The target is a head-tail connector protein from Veillonella: MTIDEAKLYLRIDTDEEDSEIQQLINASISYIESTTGKKYNDSYPLMDQLSLLLVTHWYTNRNLANKSSMIGEYPHSITDMLITIKYNSNYEEV

The starting design is an 87-residue minibinder: SPNRPLSRKELDAILERMVESVKKDLPPEKAKKIIALLREAIKKAKTYEDVLAAIVKSGLKNIRDPDETADFLQKYIRIMKEVLAAQ

Modelled complex:
């Protein structure tokens, strides 16, 4: 997933947050790989979609640290996608 | 298993149930776009993962609000799982 795709989805039309958004993209890739044991590849629709959902989740919630006292829970859709990727034996292992 | 093949019967049952729910849940114009995308994607789908990607794509392309998108994805993934458990 590219920064332009992320900005389009998030409706961001300035460059002022590009460094932060790119860090979130990089973090999403690392999170997917560490959680699933699979090498990230954005040519797989589910991996590209999951990266966008993670970036959206973190970007939307970046200023809600106190509200995020609901510890460690992602939307069930993110968990279901992670599990699906983890057990797809056709994906390259890290 | 995300790679397990789904039968045409399973795929048709998932699509029928999701179309029914989309018509009930969403405004007509948005529902029409989502239903069209789901029909096209599920027609080509072979596996659980293909259907999951179809659900996620339909939400991401047609729902603007991130919280509404999350609710849509959660509900429609649950519909897929329920239909498959009943088969």
């Amino acid at each position: 997933m590219t920064i332009d795709e992320a900005k389009l989805y998030l409706r961001i039309d300035t460059d002022e947050e590009d460094s932060e958004i790119q860090q979130l993209i990089n973090a999403s890739i690392s999170y997917i790989e560490s959680t699933t044991g699979k090498k990230y590849n954005d040519s797989y629709p589910l991996m590209d979609q999951l990266s966008l959902l993670l970036v959206t989740h973190w970007y939307t919630n970046r200023n809600l640290a106190n509200k995020s006292s609901m510890i460690g829970e992602y939307p069930h859709s993110i968990t279901d996608m992670l599990i699906t990727i983890k057990y797809n034996s056709n994906y390259e292992e890290v | 298993s995300p790679n397990r093949p789904l039968s045409r019967k399973e795929l048709d049952a998932i699509l029928e149930r999701m179309v029914e729910s989309v018509k009930k849940d969403l405004p007509p114009e948005k529902a029409k776009k989502i239903i069209a995308l789901l029909r096209e994607a599920i027609k080509k789908a072979k596996t659980y993962e293909d259907v999951l990607a179809a659900i996620v794509k339909s939400g991401l392309k047609n729902i603007r609000d991130p919280d509404e998108t999350a609710d849509f994805l959660q509900k429609y993934i649950r519909i897929m799982k329920e239909v498959l458990a009943a088969q």

The binder's third and fourth helices lie on a largely helical target surface, with Leu46, Leu53 and Met81 forming a hydrophobic patch and Gln49, Asp80 and Asn88 offering polar partners. Nothing here is measured in a lab: the structures are predicted, and each effect is called from the model's assessment of the interface. Substitutions are always in the binder, and "the parent" is the best design so far, initially the starting one.

## Mutant 1

Tyr48Phe, Leu52Ala and Lys81His come together. Tyr48 grazes target Thr84, Leu52 packs against target Leu46, Met81 and Thr84, and Lys81 salt-bridges target Asp80. The mutant is predicted to be strongly deleterious, with no reliable pose. Lost hydrophobic bulk and lost charge are both plausible causes.

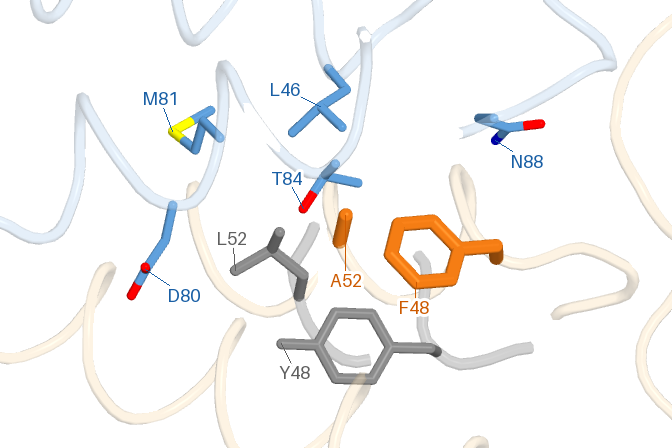
Leu52Ala and Tyr48Phe, with old side chains gray, new ones orange, and target residues, including Leu46, Met81 and Thr84, blue. In every panel, a dashed line is a polar contact in that particular model; only those that persist from model to model count as bonds in the text.

## Mutant 2

Leu73Tyr and Ile77Gln replace residues touching target Leu53 and Ser77, and target Ser77 and Asp80, respectively. The modelled interface deteriorates sharply. Tyr73 trades target Leu53 for Met81, Gln77 only brushes Asp80, and binder Leu52 loses Met81. The larger ring may disturb neighbouring packing, although the glutamine could also be responsible.

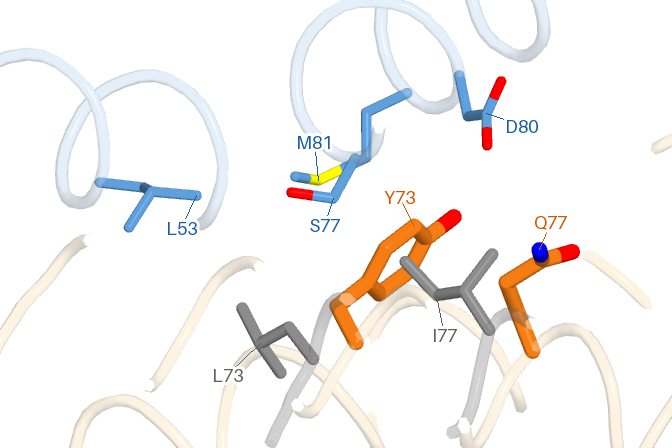
Leu73Tyr and Ile77Gln with target Leu53, Ser77, Asp80 and Met81.

## Mutant 3

Leu52Phe and Leu73Asp alter leucines that between them cover target Leu46, Leu53 and Met81. By the model, binding is far less likely, and no convincing pose emerges. Burying a carboxylate is usually costly, and phenylalanine may crowd the patch.

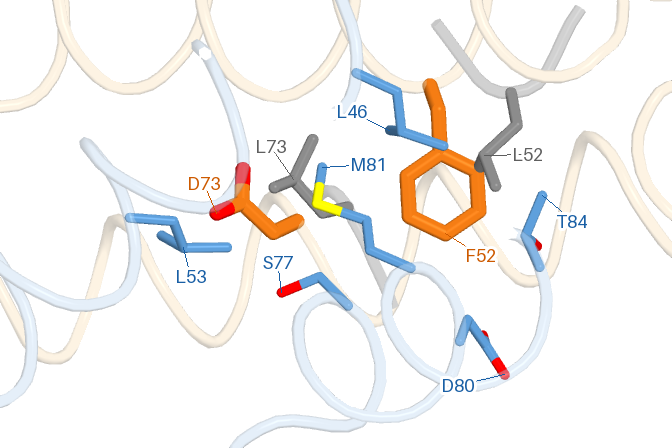
Leu52Phe and Leu73Asp with target Leu46, Leu53 and Met81.

## Mutant 4

Asn3His, Ala70Gln and Gln74Leu change a hydrogen-bond partner of target Asn88 and residues resting on target Pro75 and His76, respectively. The combination is predicted to be very deleterious. Without a dependable pose, contacts cannot show why.

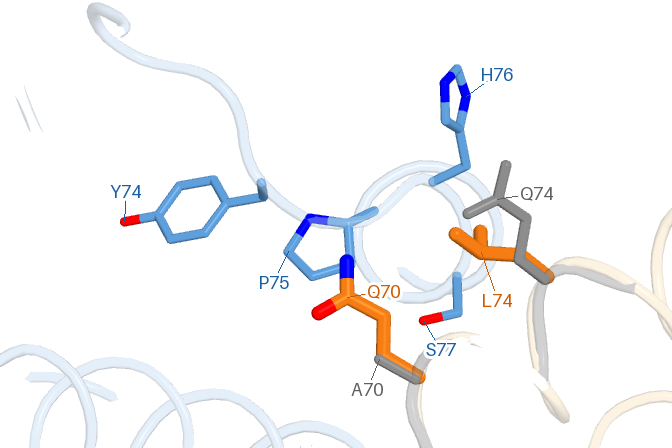
Ala70Gln and Gln74Leu, overlaid on the parent's pose, with target Pro75 and His76.

## Mutant 5

Pro2Val and Arg64Tyr affect two loops. Pro2 lies against target Thr84, Tyr87 and Asn88, while Arg64 touches the like-charged target Arg11. The modelled interface deteriorates badly, leaving the binder's placement uncertain. Any relief from charge repulsion is apparently outweighed, perhaps by losing proline's rigidity.

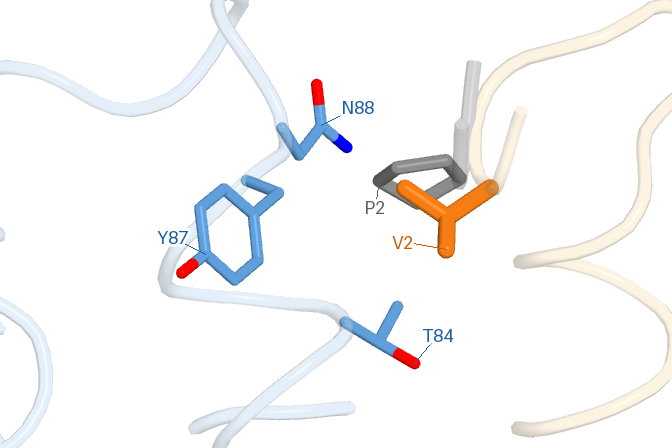
Pro2Val with target Thr84, Tyr87 and Asn88.

## Mutant 6

The substitutions are Lys57Asn, Leu60Ile and Ala70Phe. Lys57 skims target Gln49, Leu60 contacts target Tyr9, Gln49 and Leu53, and Ala70 touches only target Pro75. The set is predicted to be beneficial and becomes the parent. Ile60 adds target Leu52, Phe70 spreads across target Leu53, His57, Pro75 and Ile78, and Asn57 stays marginal. Fuller hydrophobic packing probably helps, though no substitution is isolated.

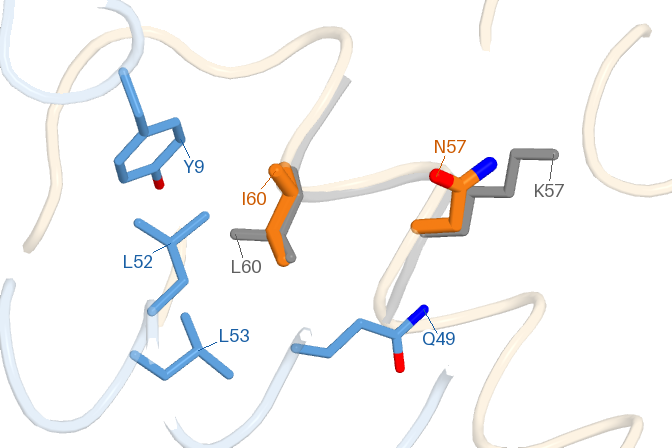
Leu60Ile and Lys57Asn with target Tyr9, Gln49, Leu52 and Leu53.

## Mutant 7

Asn57Lys and Ile60Leu restore the original residues near target Gln49, while Phe70Ile replaces the ring lying between target His57 and Ile78. This mutant is much less likely to bind, by the model. Leu60 keeps only target Tyr9 and Gln49, and Ile70 reaches only Pro75. Shape evidently matters as well as hydrophobicity.

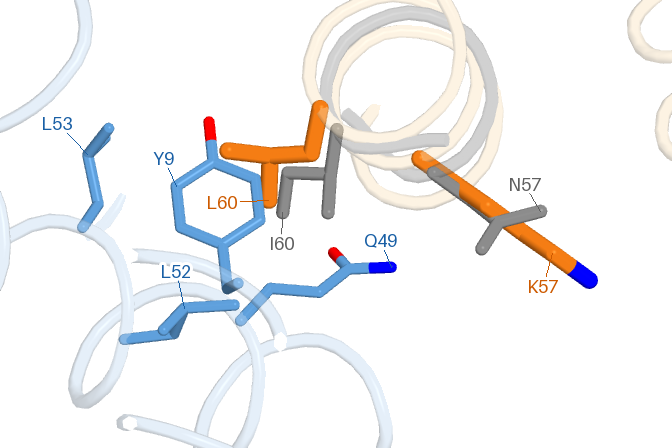
Ile60Leu and Asn57Lys with target Tyr9, Gln49, Leu52 and Leu53.

## Mutant 8

Glu49Gln accompanies Leu73Gly. Glu49 packs against target Leu46 and Thr84 and hydrogen-bonds to Asn88 and Tyr91; Leu73 sits on target Leu53 and Ser77. The pair is predicted to be highly deleterious, with no settled pose. Glycine could leave a cavity and loosen the helix, while an amide accepts hydrogen bonds less strongly than a carboxylate.

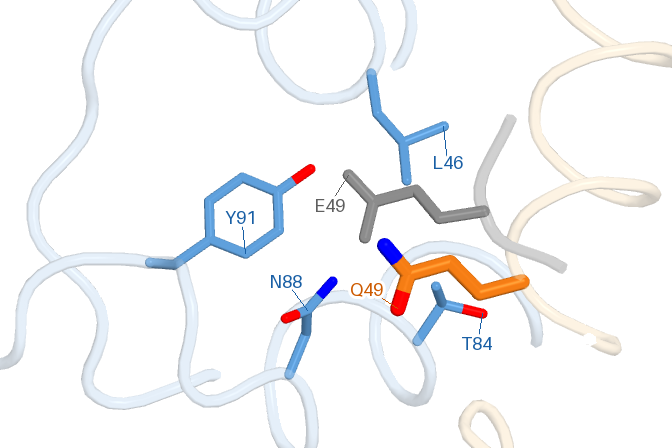
Glu49Gln with target Leu46, Thr84, Asn88 and Tyr91.

## Mutant 9

Glu49Tyr and Phe70Arg replace the partner of target Asn88 and Tyr91 and the ring beside target Ile78. The modelled interface deteriorates severely, and docking is unresolved. Arginine may suit that largely nonpolar spot poorly, and tyrosine cannot copy glutamate's geometry.

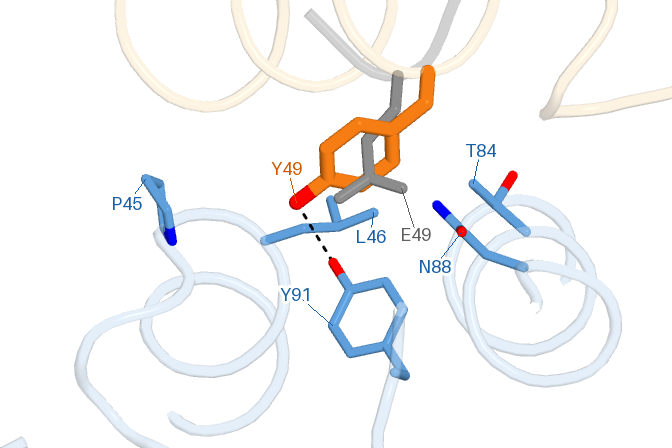
Glu49Tyr with target Pro45, Leu46, Asn88 and Tyr91.

## Mutant 10

Glu49Ile comes with Arg64Asn. Glu49 hydrogen-bonds to target Asn88 and Tyr91, and in this parent Arg64 makes a backbone hydrogen bond with target Arg11. Binding becomes far less likely, by the model, which finds no trustworthy pose. Isoleucine's side chain cannot hydrogen-bond, which may account for part of the loss.

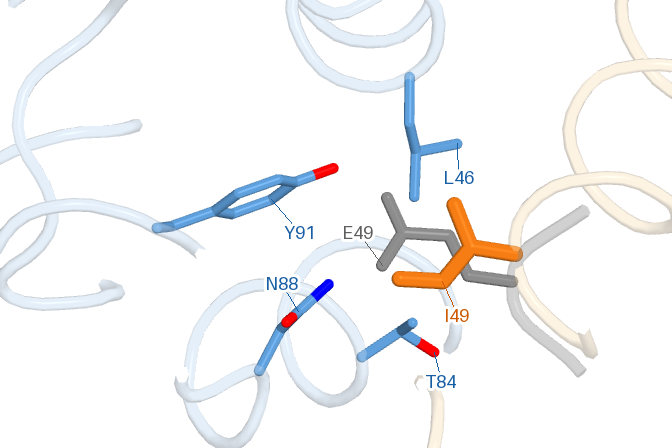
Glu49Ile with target Leu46, Thr84, Asn88 and Tyr91.

## Mutant 11

Val56Thr and Ile63Thr each introduce a hydroxyl. Val56 rests on target Gln49 and Met81, and Ile63 grazes target Tyr9. The result is predicted to be strongly deleterious. Both threonines keep those contacts, although binder Pro2 loses target Asn88 and Phe70 loses target His57. The contacts explain little; burying a polar group may be the cost.

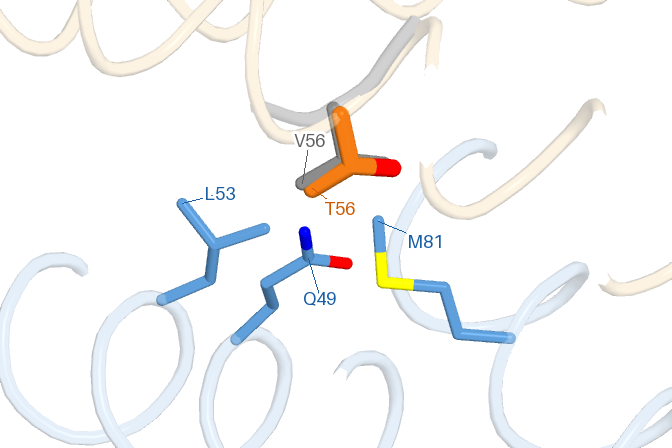
Val56Thr with target Gln49, Leu53 and Met81.

## Mutant 12

Leu52Ile changes the leucine on target Leu46, Met81 and Thr84, and Thr69Trp enlarges a residue just reaching target Tyr9. The modelled interface deteriorates greatly. The binder adopts a different pose, with Ile52 on target Tyr87 and Trp69 packing and hydrogen-bonding with target Thr84. The original arrangement may not accommodate the indole or the altered branching.

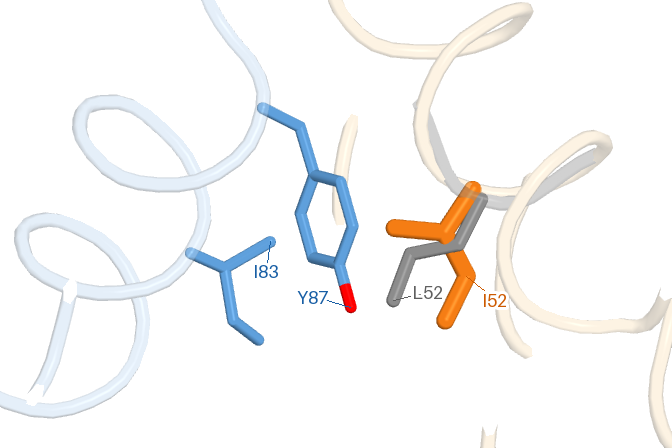
Leu52Ile, with the old binder overlaid on the new pose, beside target Ile83 and Tyr87.

## Mutant 13

Leu52Ile and Thr69Trp return with Leu73Ile, which alters the contact with target Leu53 and Ser77. Against the parent, this is predicted to be very deleterious, and no clear pose remains. The extra isoleucine offers no rescue; beta-branched residues also favor helices less than leucine does.

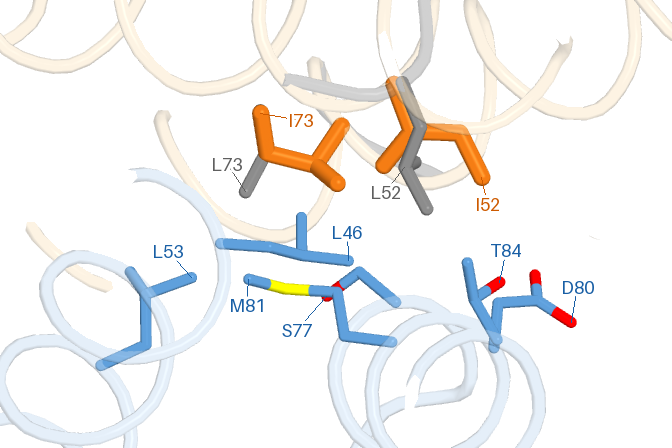
Leu52Ile and Leu73Ile, overlaid on the parent's pose, with target Leu46, Leu53 and Met81.

## Mutant 14

This mutant combines Glu49Asp, Ala53Leu and Ile63Leu. Glu49 reaches target Asn88 and Tyr91, Ala53 has a backbone hydrogen bond with target Gln49, and Ile63 brushes target Tyr9. It is much less likely to bind, by the model, and lacks a credible pose. Aspartate may fall short of its partners, or leucine may crowd position 53.

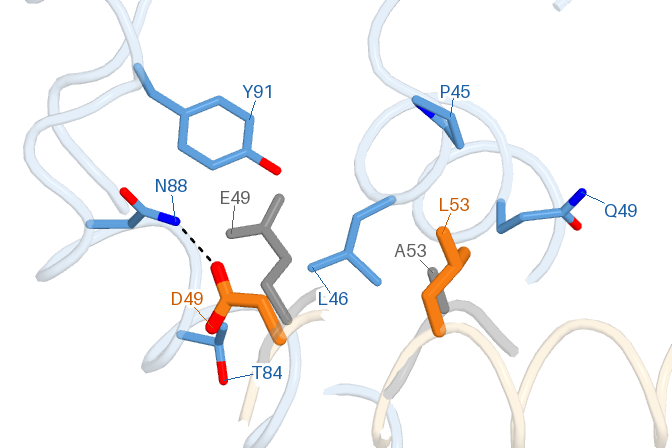
Glu49Asp and Ala53Leu with target Gln49, Asn88 and Tyr91.

## Mutant 15

Asn57Asp, Leu73Gln and Lys81Tyr alter a glancing contact with target Gln49, packing on target Leu53 and Ser77, and the salt bridge to target Asp80. The modelled interface deteriorates drastically, with no firm placement. Giving up both a nonpolar contact and a charge pair is a likely reason.

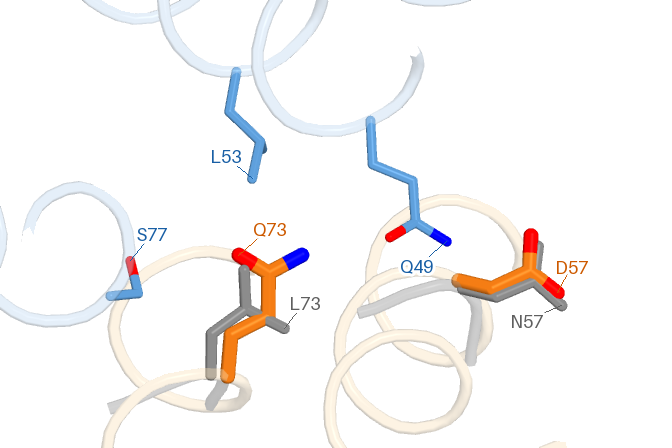
Leu73Gln and Asn57Asp, overlaid on the parent's pose, with target Gln49, Leu53 and Ser77.

## Mutant 16

Ala53Ser and Gln74Asp change the residue whose backbone bonds with target Gln49 and the one touching target His76. The pair is predicted to be beneficial and is carried forward as the parent. Both keep their contacts, Ser53 adds a hydrogen bond to target Gln49, and Asp74 adds one to the backbone of target Ser77. Binder Thr69 also bonds to target Tyr9. Short polar groups seem to find partners without disturbing the packing, though their contributions cannot be separated.

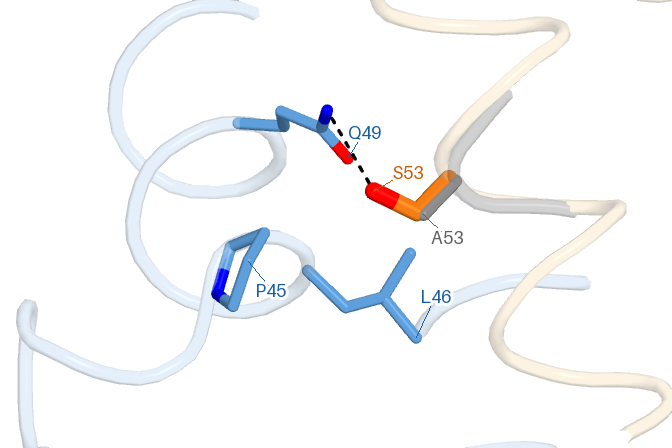
Ala53Ser with target Pro45, Leu46 and Gln49.

## Mutant 17

Ile60Trp, Arg64Gln and Lys81His replace residues contacting target Tyr9, Gln49, Leu52 and Leu53, target Arg11, and target Asp80, respectively. The mutant is less likely to bind, by the model. Trp60 retains only target Tyr9 and Leu52, and His81 offers Asp80 a hydrogen bond instead of a salt bridge. These losses apparently outweigh Gln64 removing the repulsion with Arg11.

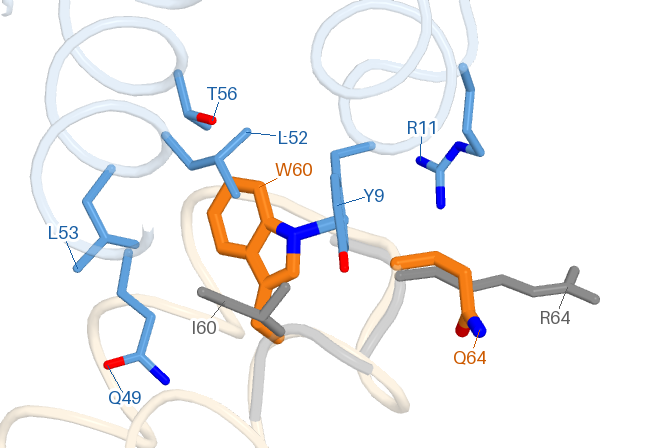
Ile60Trp and Arg64Gln with target Tyr9, Arg11, Leu52 and Leu53.

## Mutant 18

Pro2Glu, Glu49Tyr and Phe70Trp change two residues near target Thr84 and Asn88, plus the ring on target Leu53, His57, Pro75 and Ile78. The modelled interface deteriorates steeply. Trp70 keeps the ring's contacts, but Glu2 finds no lasting partner, Tyr49 bonds to target Tyr91 without Asn88, and binder Thr69 loses its bond to target Tyr9. The lost contacts around Asn88 are a plausible cause.

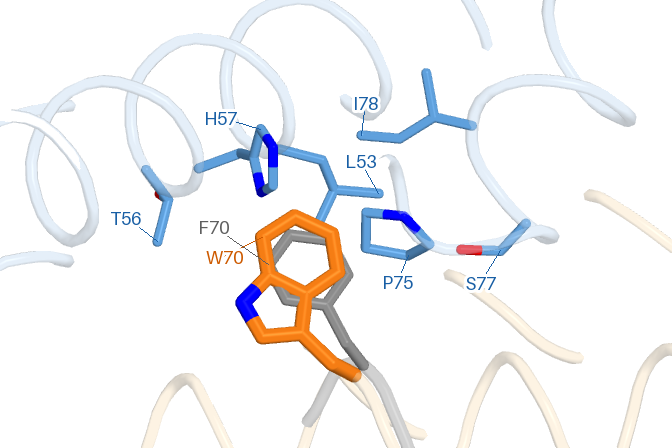
Phe70Trp with target Leu53, His57, Pro75 and Ile78.

## What the predictions favor

The best design is mutant 16, carrying Ala53Ser, Lys57Asn, Leu60Ile, Ala70Phe and Gln74Asp. Its interface is confidently predicted and far better than the starting one: SPNRPLSRKELDAILERMVESVKKDLPPEKAKKIIALLREAIKKAKTYEDVLSAIVNSGIKNIRDPDETFDFLDKYIRIMKEVLAAQ

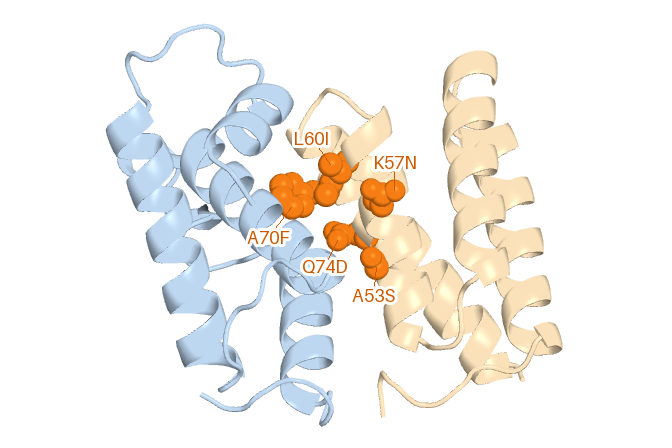
The final complex, target pale blue and binder pale orange, with side chains that differ from the start as orange spheres.

Since every mutant combines substitutions, preferences at single positions are inferences. The predictions favor aliphatic binder residues at the centre: Leu52 and Val56 over target Met81, Ile60 and Leu73 over target Leu53, and Ile77 alongside. An aromatic ring at position 70 covers target His57, Pro75 and Ile78, while Pro2 rests on target Tyr87.

Around this packing, they favor matched polar groups: binder Glu49 for target Asn88 and Tyr91, Ser53 for Gln49, Thr69 for Tyr9, Asp74 for the Ser77 backbone, and Lys81 for Asp80. They argue against polarity at binder positions 56, 73 and 77, reshaping Leu52, adding bulk at 53, 60 or 69, and replacing Glu49 or Lys81. Even Arg64, despite its like-charged target neighbour, is never replaced in a mutant predicted to improve.